Substitutions in a nanobody against a Leptonema illini plasmid stabilization protein

An aspartate in a loop of the target, a plasmid stabilization system protein from Leptonema illini, offered a negative charge to an approaching binder. The same site included hydrophobic side chains and a stretch of helix, and a 114-residue nanobody was modelled against it. All structures and outcomes described here came from computation and remain unverified predictions.

Target sequence: MKRYKFGEHARQELILTTKGYRAISASLSRRFVKEFQATLSTIRQFPEIGVQSYGGAQKFHLDVFKYTIVYIVLDDIVHIVAVAPQRKKPGYWKDRLRNIHQ

Starting nanobody: QVQLVETGGGLVQPGGSLRLSCTASGFTLSSFTSTWYRQAPGKQRELVAVIASATGRTNYTDSVRGRFTISRDNTKNMVYLQMNSLKPEDTAVYYCNVIGNDSWGQGTQVTVSS

Co-folded model of the target and the binder:
């Protein structure tokens, strides 16, 4: 299972999304985190499962919650680029790739 | 109530083939990323194969790659695991599931023995 890191913006997106669901109910927030963690675990075991996107990034959808994990694999590390709402403009995260490439 | 039922296990000689089936009641399997796991006696349950809900993309653990094929039939609400070139180390109870579900079926026993 590959190691992983959150980019700064992706970490904030996860925190804000989790808080948003918690404001609705604790149960909804726990369900989101559980699906997110299970989805990330699948990506870490099978990184090629995602659909290719801009700049070598890949995308993989959550099944229930309308979010997409955007990630890129560099040096055997899964870098989480975005925790993207599916309603948001496609590719809004593209500039974040410069920070990961350094 | 959501239930997952695995069938198709059995005793087979090394080099043989089996096809496992997964059926679900209470939900549509094609809406979820589906998985096959296996558990040998005294070992932890391990992920074997995955098929992504939206894209149908598949992946496999290295020890089965090229020998096992996960697939689905949406008209029958079924997921399959085709197992070819079976080896004694494939002996285990096989379970199907979907991402994020904590409930497990009884599984189906696969025994590969000469």
């Amino acid at each position: 299972m590959k190691r992983y890191k959150f980019g700064e913006h992706a970490r904030q997106e996860l925190i804000l999304t989790t808080k948003g669901y918690r404001a609705i109910s604790a149960s909804l927030s726990r369900r989101f985190v559980k699906e997110f963690q299970a989805t990330l675990s699948t990506i870490r075991q099978f990184p090629e499962i995602g659909v290719q996107s801009y700049g070598g990034a890949q995308k993989f959808h959550l099944d229930v919650f309308k979010y997409t994990i955007v990630y890129i694999v560099l040096d055997d590390i899964v870098h989480i680029v975005a925790v993207a709402p599916q309603r948001k403009k496609p590719g809004y995260w593209k500039d974040r790739l410069r920070n990961i490439h350094q | 109530q959501v239930q997952l039922v695995e069938t198709g296990g059995g005793l087979v000689q090394p080099g043989g083939s089996l096809r496992l089936s997964c059926t679900a009641s209470g939900f549509t399997l094609s809406s979820f990323t589906s998985t096959w796991y296996r558990q040998a006696p005294g070992k932890q349950r391990e992920l074997v194969a995955v098929i992504a809900s939206a894209t149908g993309r598949t992946n496999y653990t290295d020890s089965v790659r090229g020998r096992f094929t996960i697939s689905r039939d949406n008209t029958k609400n079924m997921v399959y695991l085709q197992m070819n070139s079976l080896k004694p180390e494939d002996t285990a109870v096989y379970y199907c599931n979907v991402i994020g579900n904590d409930s497990w079926g009884q599984g189906t026993q696969v025994t590969v023995s000469s």

Residues are numbered sequentially along each chain, without an antibody numbering scheme. In the starting model, the nanobody's first two binding loops, CDR1 and CDR2, hydrogen bonded to that aspartate, D63, through T33 and S53. CDR2 also covered target F46, I49 and F60, while CDR3 met the helix bearing target K34, A38 and T42. Each mutant was built on the running best and compared with it, and only improvements were carried forward.

The first mutant combined S53G and T55V in CDR2 and was predicted to bind about as well as the start. Glycine gave up the serine's hydrogen bond to target D63, valine lost the threonine's contact with target V51, and binder R57 came away from target G50. These contacts seemed dispensable, but neither substitution was kept.

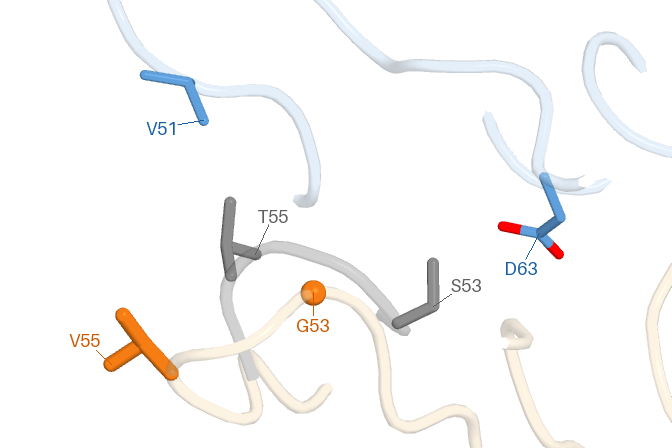
S53G and T55V beside target V51 and D63, with old side chains in gray, new ones in orange and target residues in blue. These views use one predicted model apiece and draw its polar contacts as dashes; some don't hold up in repeat predictions, and the text doesn't count them.

V50N with S53T, both in CDR2, was computed to be strongly unfavorable. Binder V50 had rested against target F46 and I49, and S53 had bonded to target D63, but the mutant could not be placed reliably. A polar amide on a hydrophobic patch was a plausible cause, although the two substitutions were not separated.

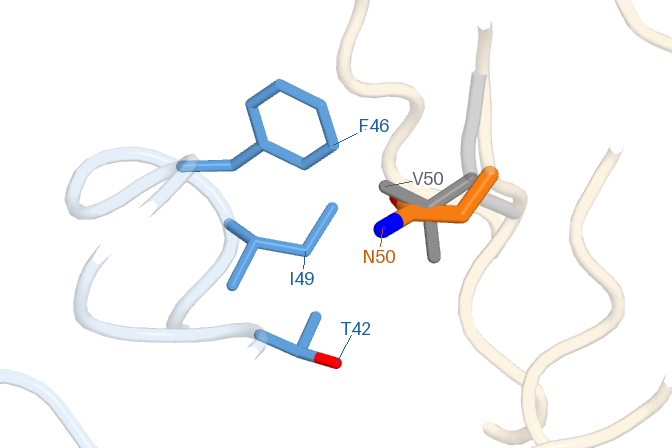
V50N laid onto the earlier design's pose, with target T42, F46 and I49.

A54R in CDR2 was predicted to bind better and became the running best. Alanine had only grazed target H61, whereas arginine lay against it and hydrogen bonded to target Q86. The added reach apparently outweighed the nearby positive charge of target K66 and the loss of contacts from binder T55 and R57 to target V51 and G50.

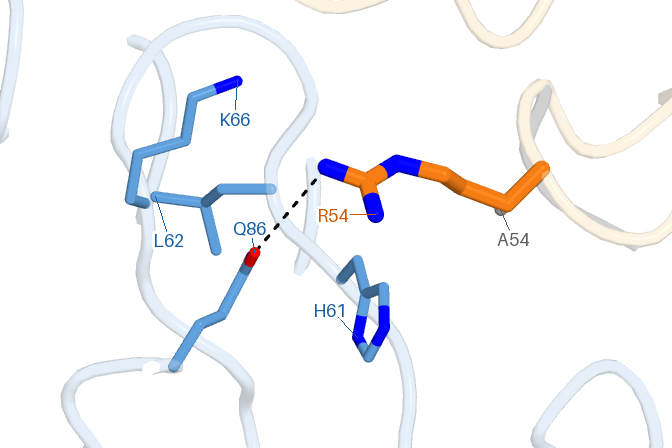
A54R with target H61, L62, K66 and Q86.

S31A in CDR1 was computed to be neutral. Serine and alanine both merely brushed target D63, suggesting that the hydroxyl contributed little.

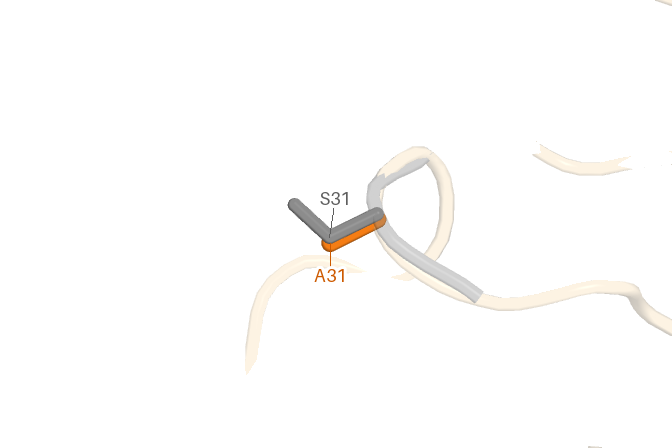
S31A, with no target residue near enough to draw.

Pairing V50T in CDR2 with G100P in CDR3 gave a mutant predicted to bind far worse. Valine had contacted target F46 and glycine had skimmed target K34 and A38, but now no dependable arrangement emerged. Threonine adds polarity to a valine-like shape and proline restricts the backbone, so either could have contributed.

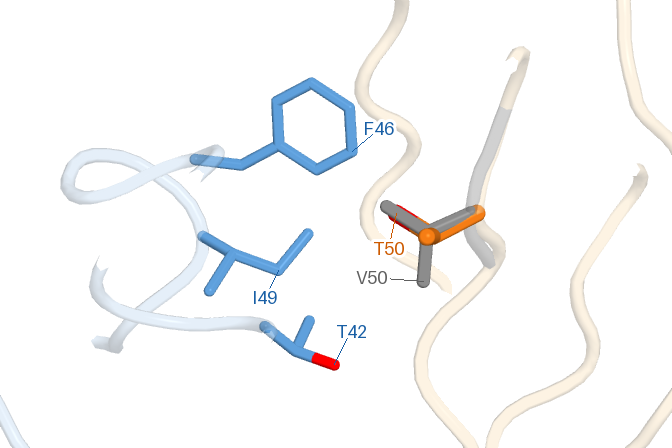
V50T laid onto the earlier design's pose, with target T42, F46 and I49.

G100P alone was computed to be unfavorable, though less so than the pair. Proline gained contacts with target E35 and V64, while its binder neighbor I99 lost target A38. Stiffening CDR3 may have spoiled the loop's fit, and the milder penalty implied that V50T had added harm in the double mutant.

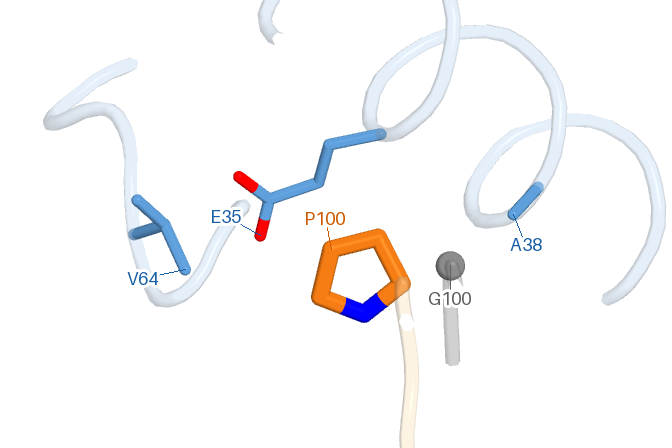
G100P with target E35, A38 and V64.

F32L in CDR1 and N59Q in CDR2 were together computed to be favorable, and both joined A54R in the running best. Leucine kept the phenylalanine's contact with target D63 but not V64, and binder T33 picked up a hydrogen bond to D63. Glutamine, one methylene longer than asparagine, extended the contact from target F46 to E48 and I49 as well. Wider coverage may have helped, but neither substitution could be credited alone.

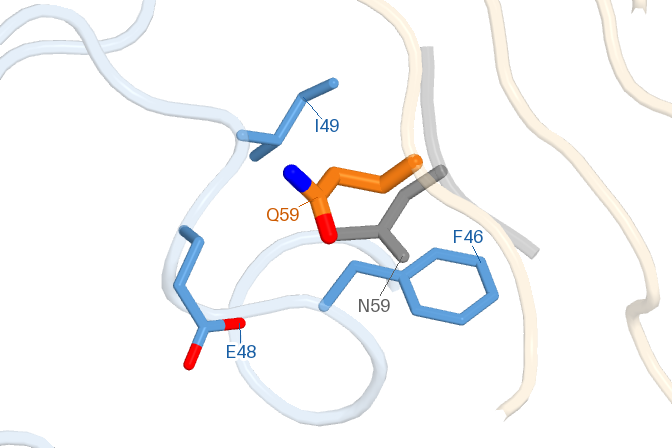
N59Q with target F46, E48 and I49.

The mutant carrying S31N in CDR1 and V50I in CDR2 was predicted to bind worse. Position 31 stayed at the fringe of target D63, while isoleucine kept target F46 and exchanged I49 for T42. That shift made V50I the likelier cause, hinting that even a hydrophobic replacement could be too large here.

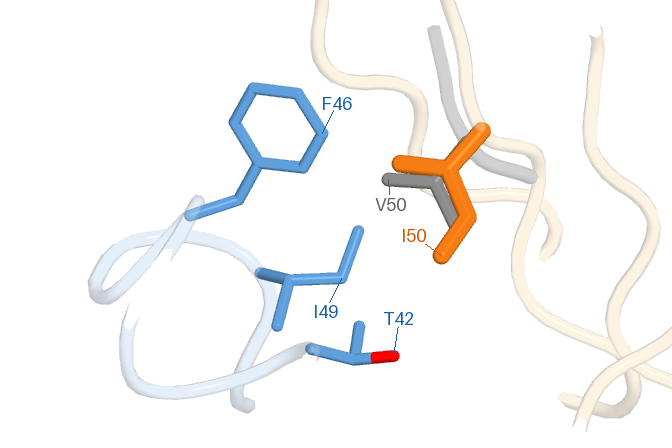
V50I with target T42, F46 and I49.

A52M in CDR2 was computed to be highly unfavorable. Alanine had nestled against target I49 and F60, and with methionine the model found no convincing placement. There was probably too little room for a long side chain.

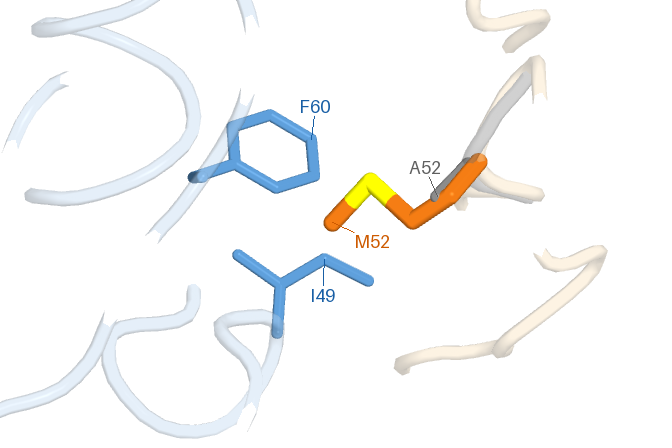
A52M laid onto the earlier design's pose, with target I49 and F60.

With I99Y in CDR3, the nanobody was predicted to bind much worse. Isoleucine had fitted against target A38, T39 and T42, whereas the mutant's position on the target was uncertain. A broad, rigid ring was presumably too bulky for this face of the helix.

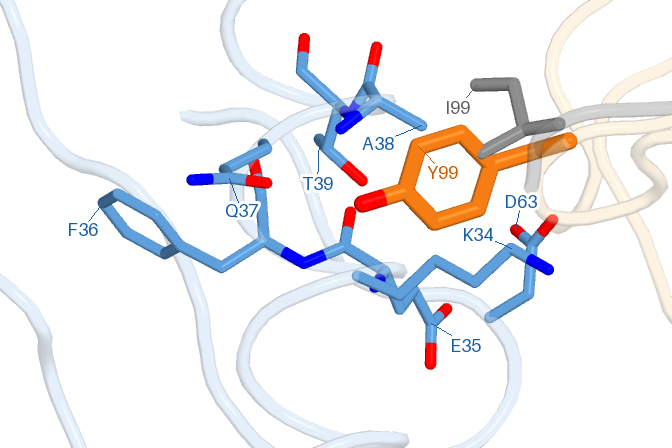
I99Y laid onto the earlier design's pose, with target K34 through T39 and D63.

L32R in CDR1 was predicted to bind better and was added to the running best. Leucine had simply leaned on target D63. Arginine kept that contact, formed a salt bridge with the aspartate and reached target V64, as the original phenylalanine had. The gain likely came from combining a complementary charge with a chain long enough to pack.

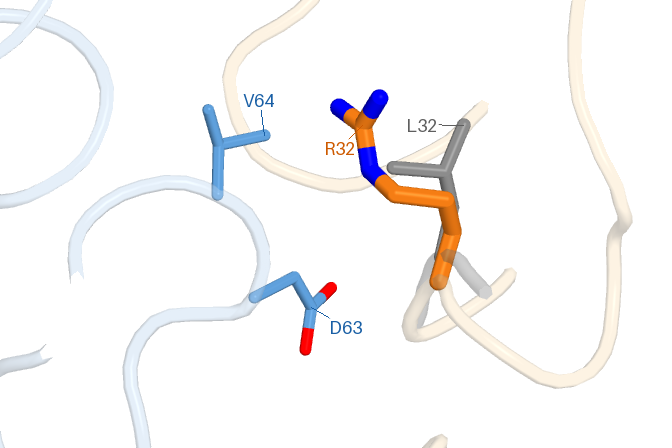
L32R with target D63 and V64.

S53G, this time alone, left predicted binding about the same. The CDR2 hydrogen bond to target D63 disappeared, as did contacts from binder R32 to target V64 and from binder I99 to target T42. Once again, a plausible-looking hydrogen bond appeared to be worth little.

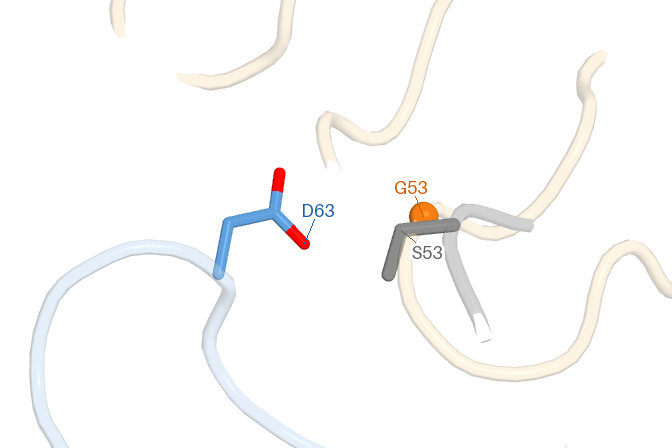
S53G with target D63.

S31R in CDR1 was computed to make no appreciable difference. Like serine, arginine hardly reached target D63, although binder framework residue L47 gained a backbone hydrogen bond to target Q45. The contrast with position 32 suggested that a positive charge helped only where it could engage the aspartate.

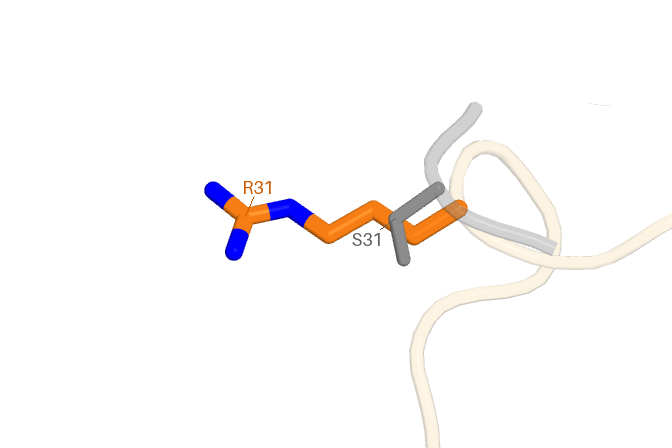
S31R, with no target residue near enough to draw.

A52V in CDR2 was predicted to bind on a par with the running best. Valine met the same target residues as alanine, I49 and F60. The space therefore seemed to accept a small branched side chain, though it had not accepted methionine.

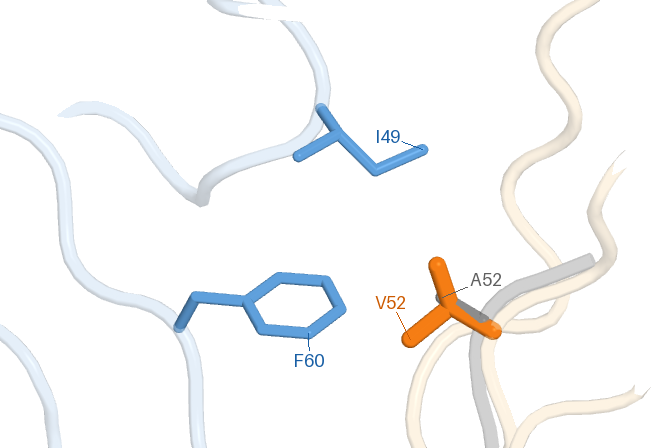
A52V with target I49 and F60.

S30G in CDR1 with R57I in CDR2 was computed to be neutral. Position 30 had no stable contact before or after. Isoleucine could not make the arginine's hydrogen bonds to the backbone of target E48 and I49, but it stayed against I49, which may have sufficed.

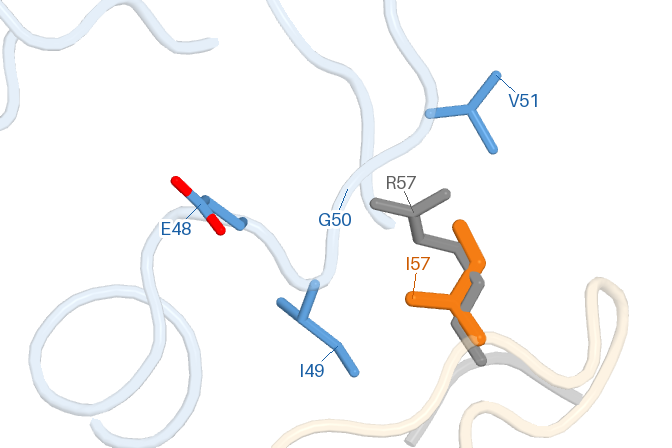
R57I with target E48, I49, G50 and V51.

For I99L in CDR3, predicted binding was essentially unchanged. Leucine held target A38 but released T39 and T42. Elsewhere, binder V50 took up target T42, perhaps in compensation, and binder R57 lost its hydrogen bond to the target I49 backbone.

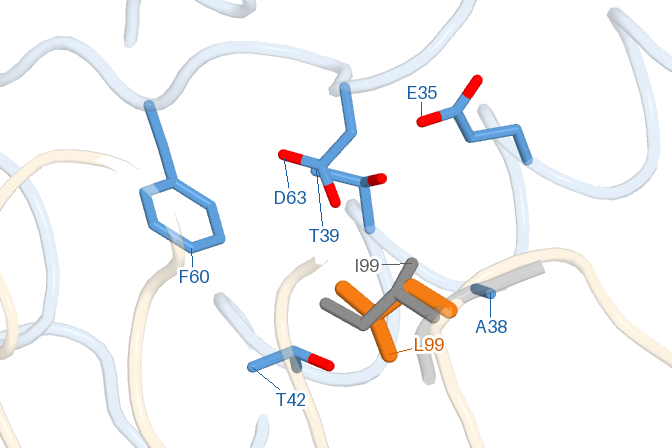
I99L with target E35, A38, T39, T42, F60 and D63.

R57F in CDR2 was predicted to bind neither better nor worse. The ring gave up the hydrogen bonds to the target E48 and I49 backbone and lay against I49 and V51. As with isoleucine, nonpolar contact seemed an adequate replacement.

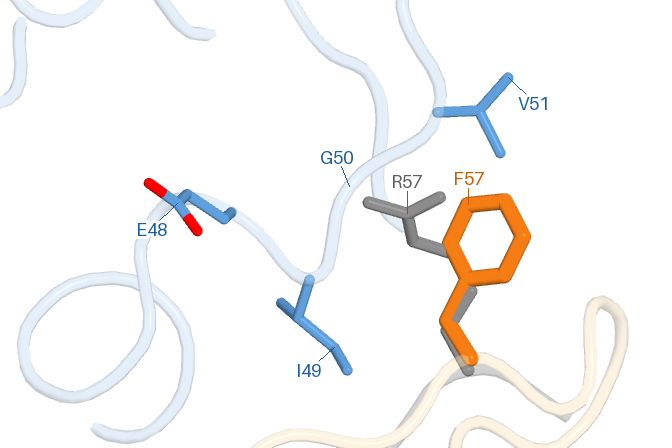
R57F with target E48, I49, G50 and V51.

The best design overall carried F32R, reached by way of leucine, together with A54R and N59Q. It was predicted to bind far better than the start, and its interface was modelled with confidence.

Final nanobody: QVQLVETGGGLVQPGGSLRLSCTASGFTLSSRTSTWYRQAPGKQRELVAVIASRTGRTQYTDSVRGRFTISRDNTKNMVYLQMNSLKPEDTAVYYCNVIGNDSWGQGTQVTVSS

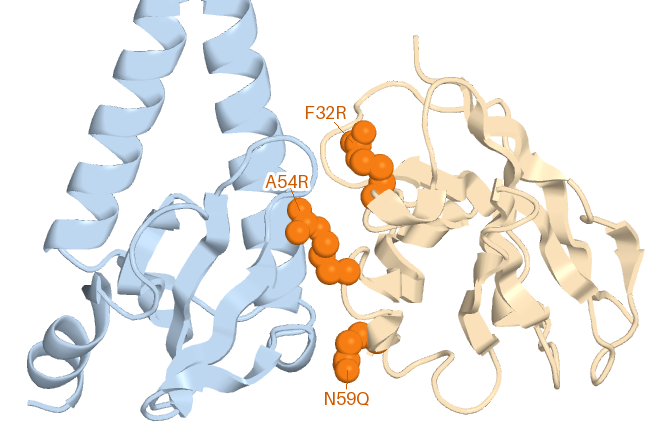
The whole final complex, with the target in pale blue, the binder in pale orange and side chains that differ from the start as orange spheres.

Taken together, the predictions favored a binder that met target D63 with an arginine at position 32, alongside hydrogen bonds from T33. They also favored arginine at 54 against target H61, although its bond to Q86 was absent from the final model. Over target F46, I49 and F60, the preferred arrangement was valine at 50, alanine or valine at 52, and glutamine at 59, whose benefit was seen only together with F32L. The target helix suited isoleucine or leucine at 99. Binder L47 against target Q45 and F46, and the salt bridge from binder D102 to target K34, completed the interface, but like T33 these residues were never varied.

Binder positions 30, 31, 55 and 57 tolerated substitution without predicted gain, as did 53 when changed to glycine. The changes to avoid, according to the predictions, were a long side chain at 52, a large aromatic ring at 99, proline at 100 and, judging from double mutants only, a polar or larger residue at 50.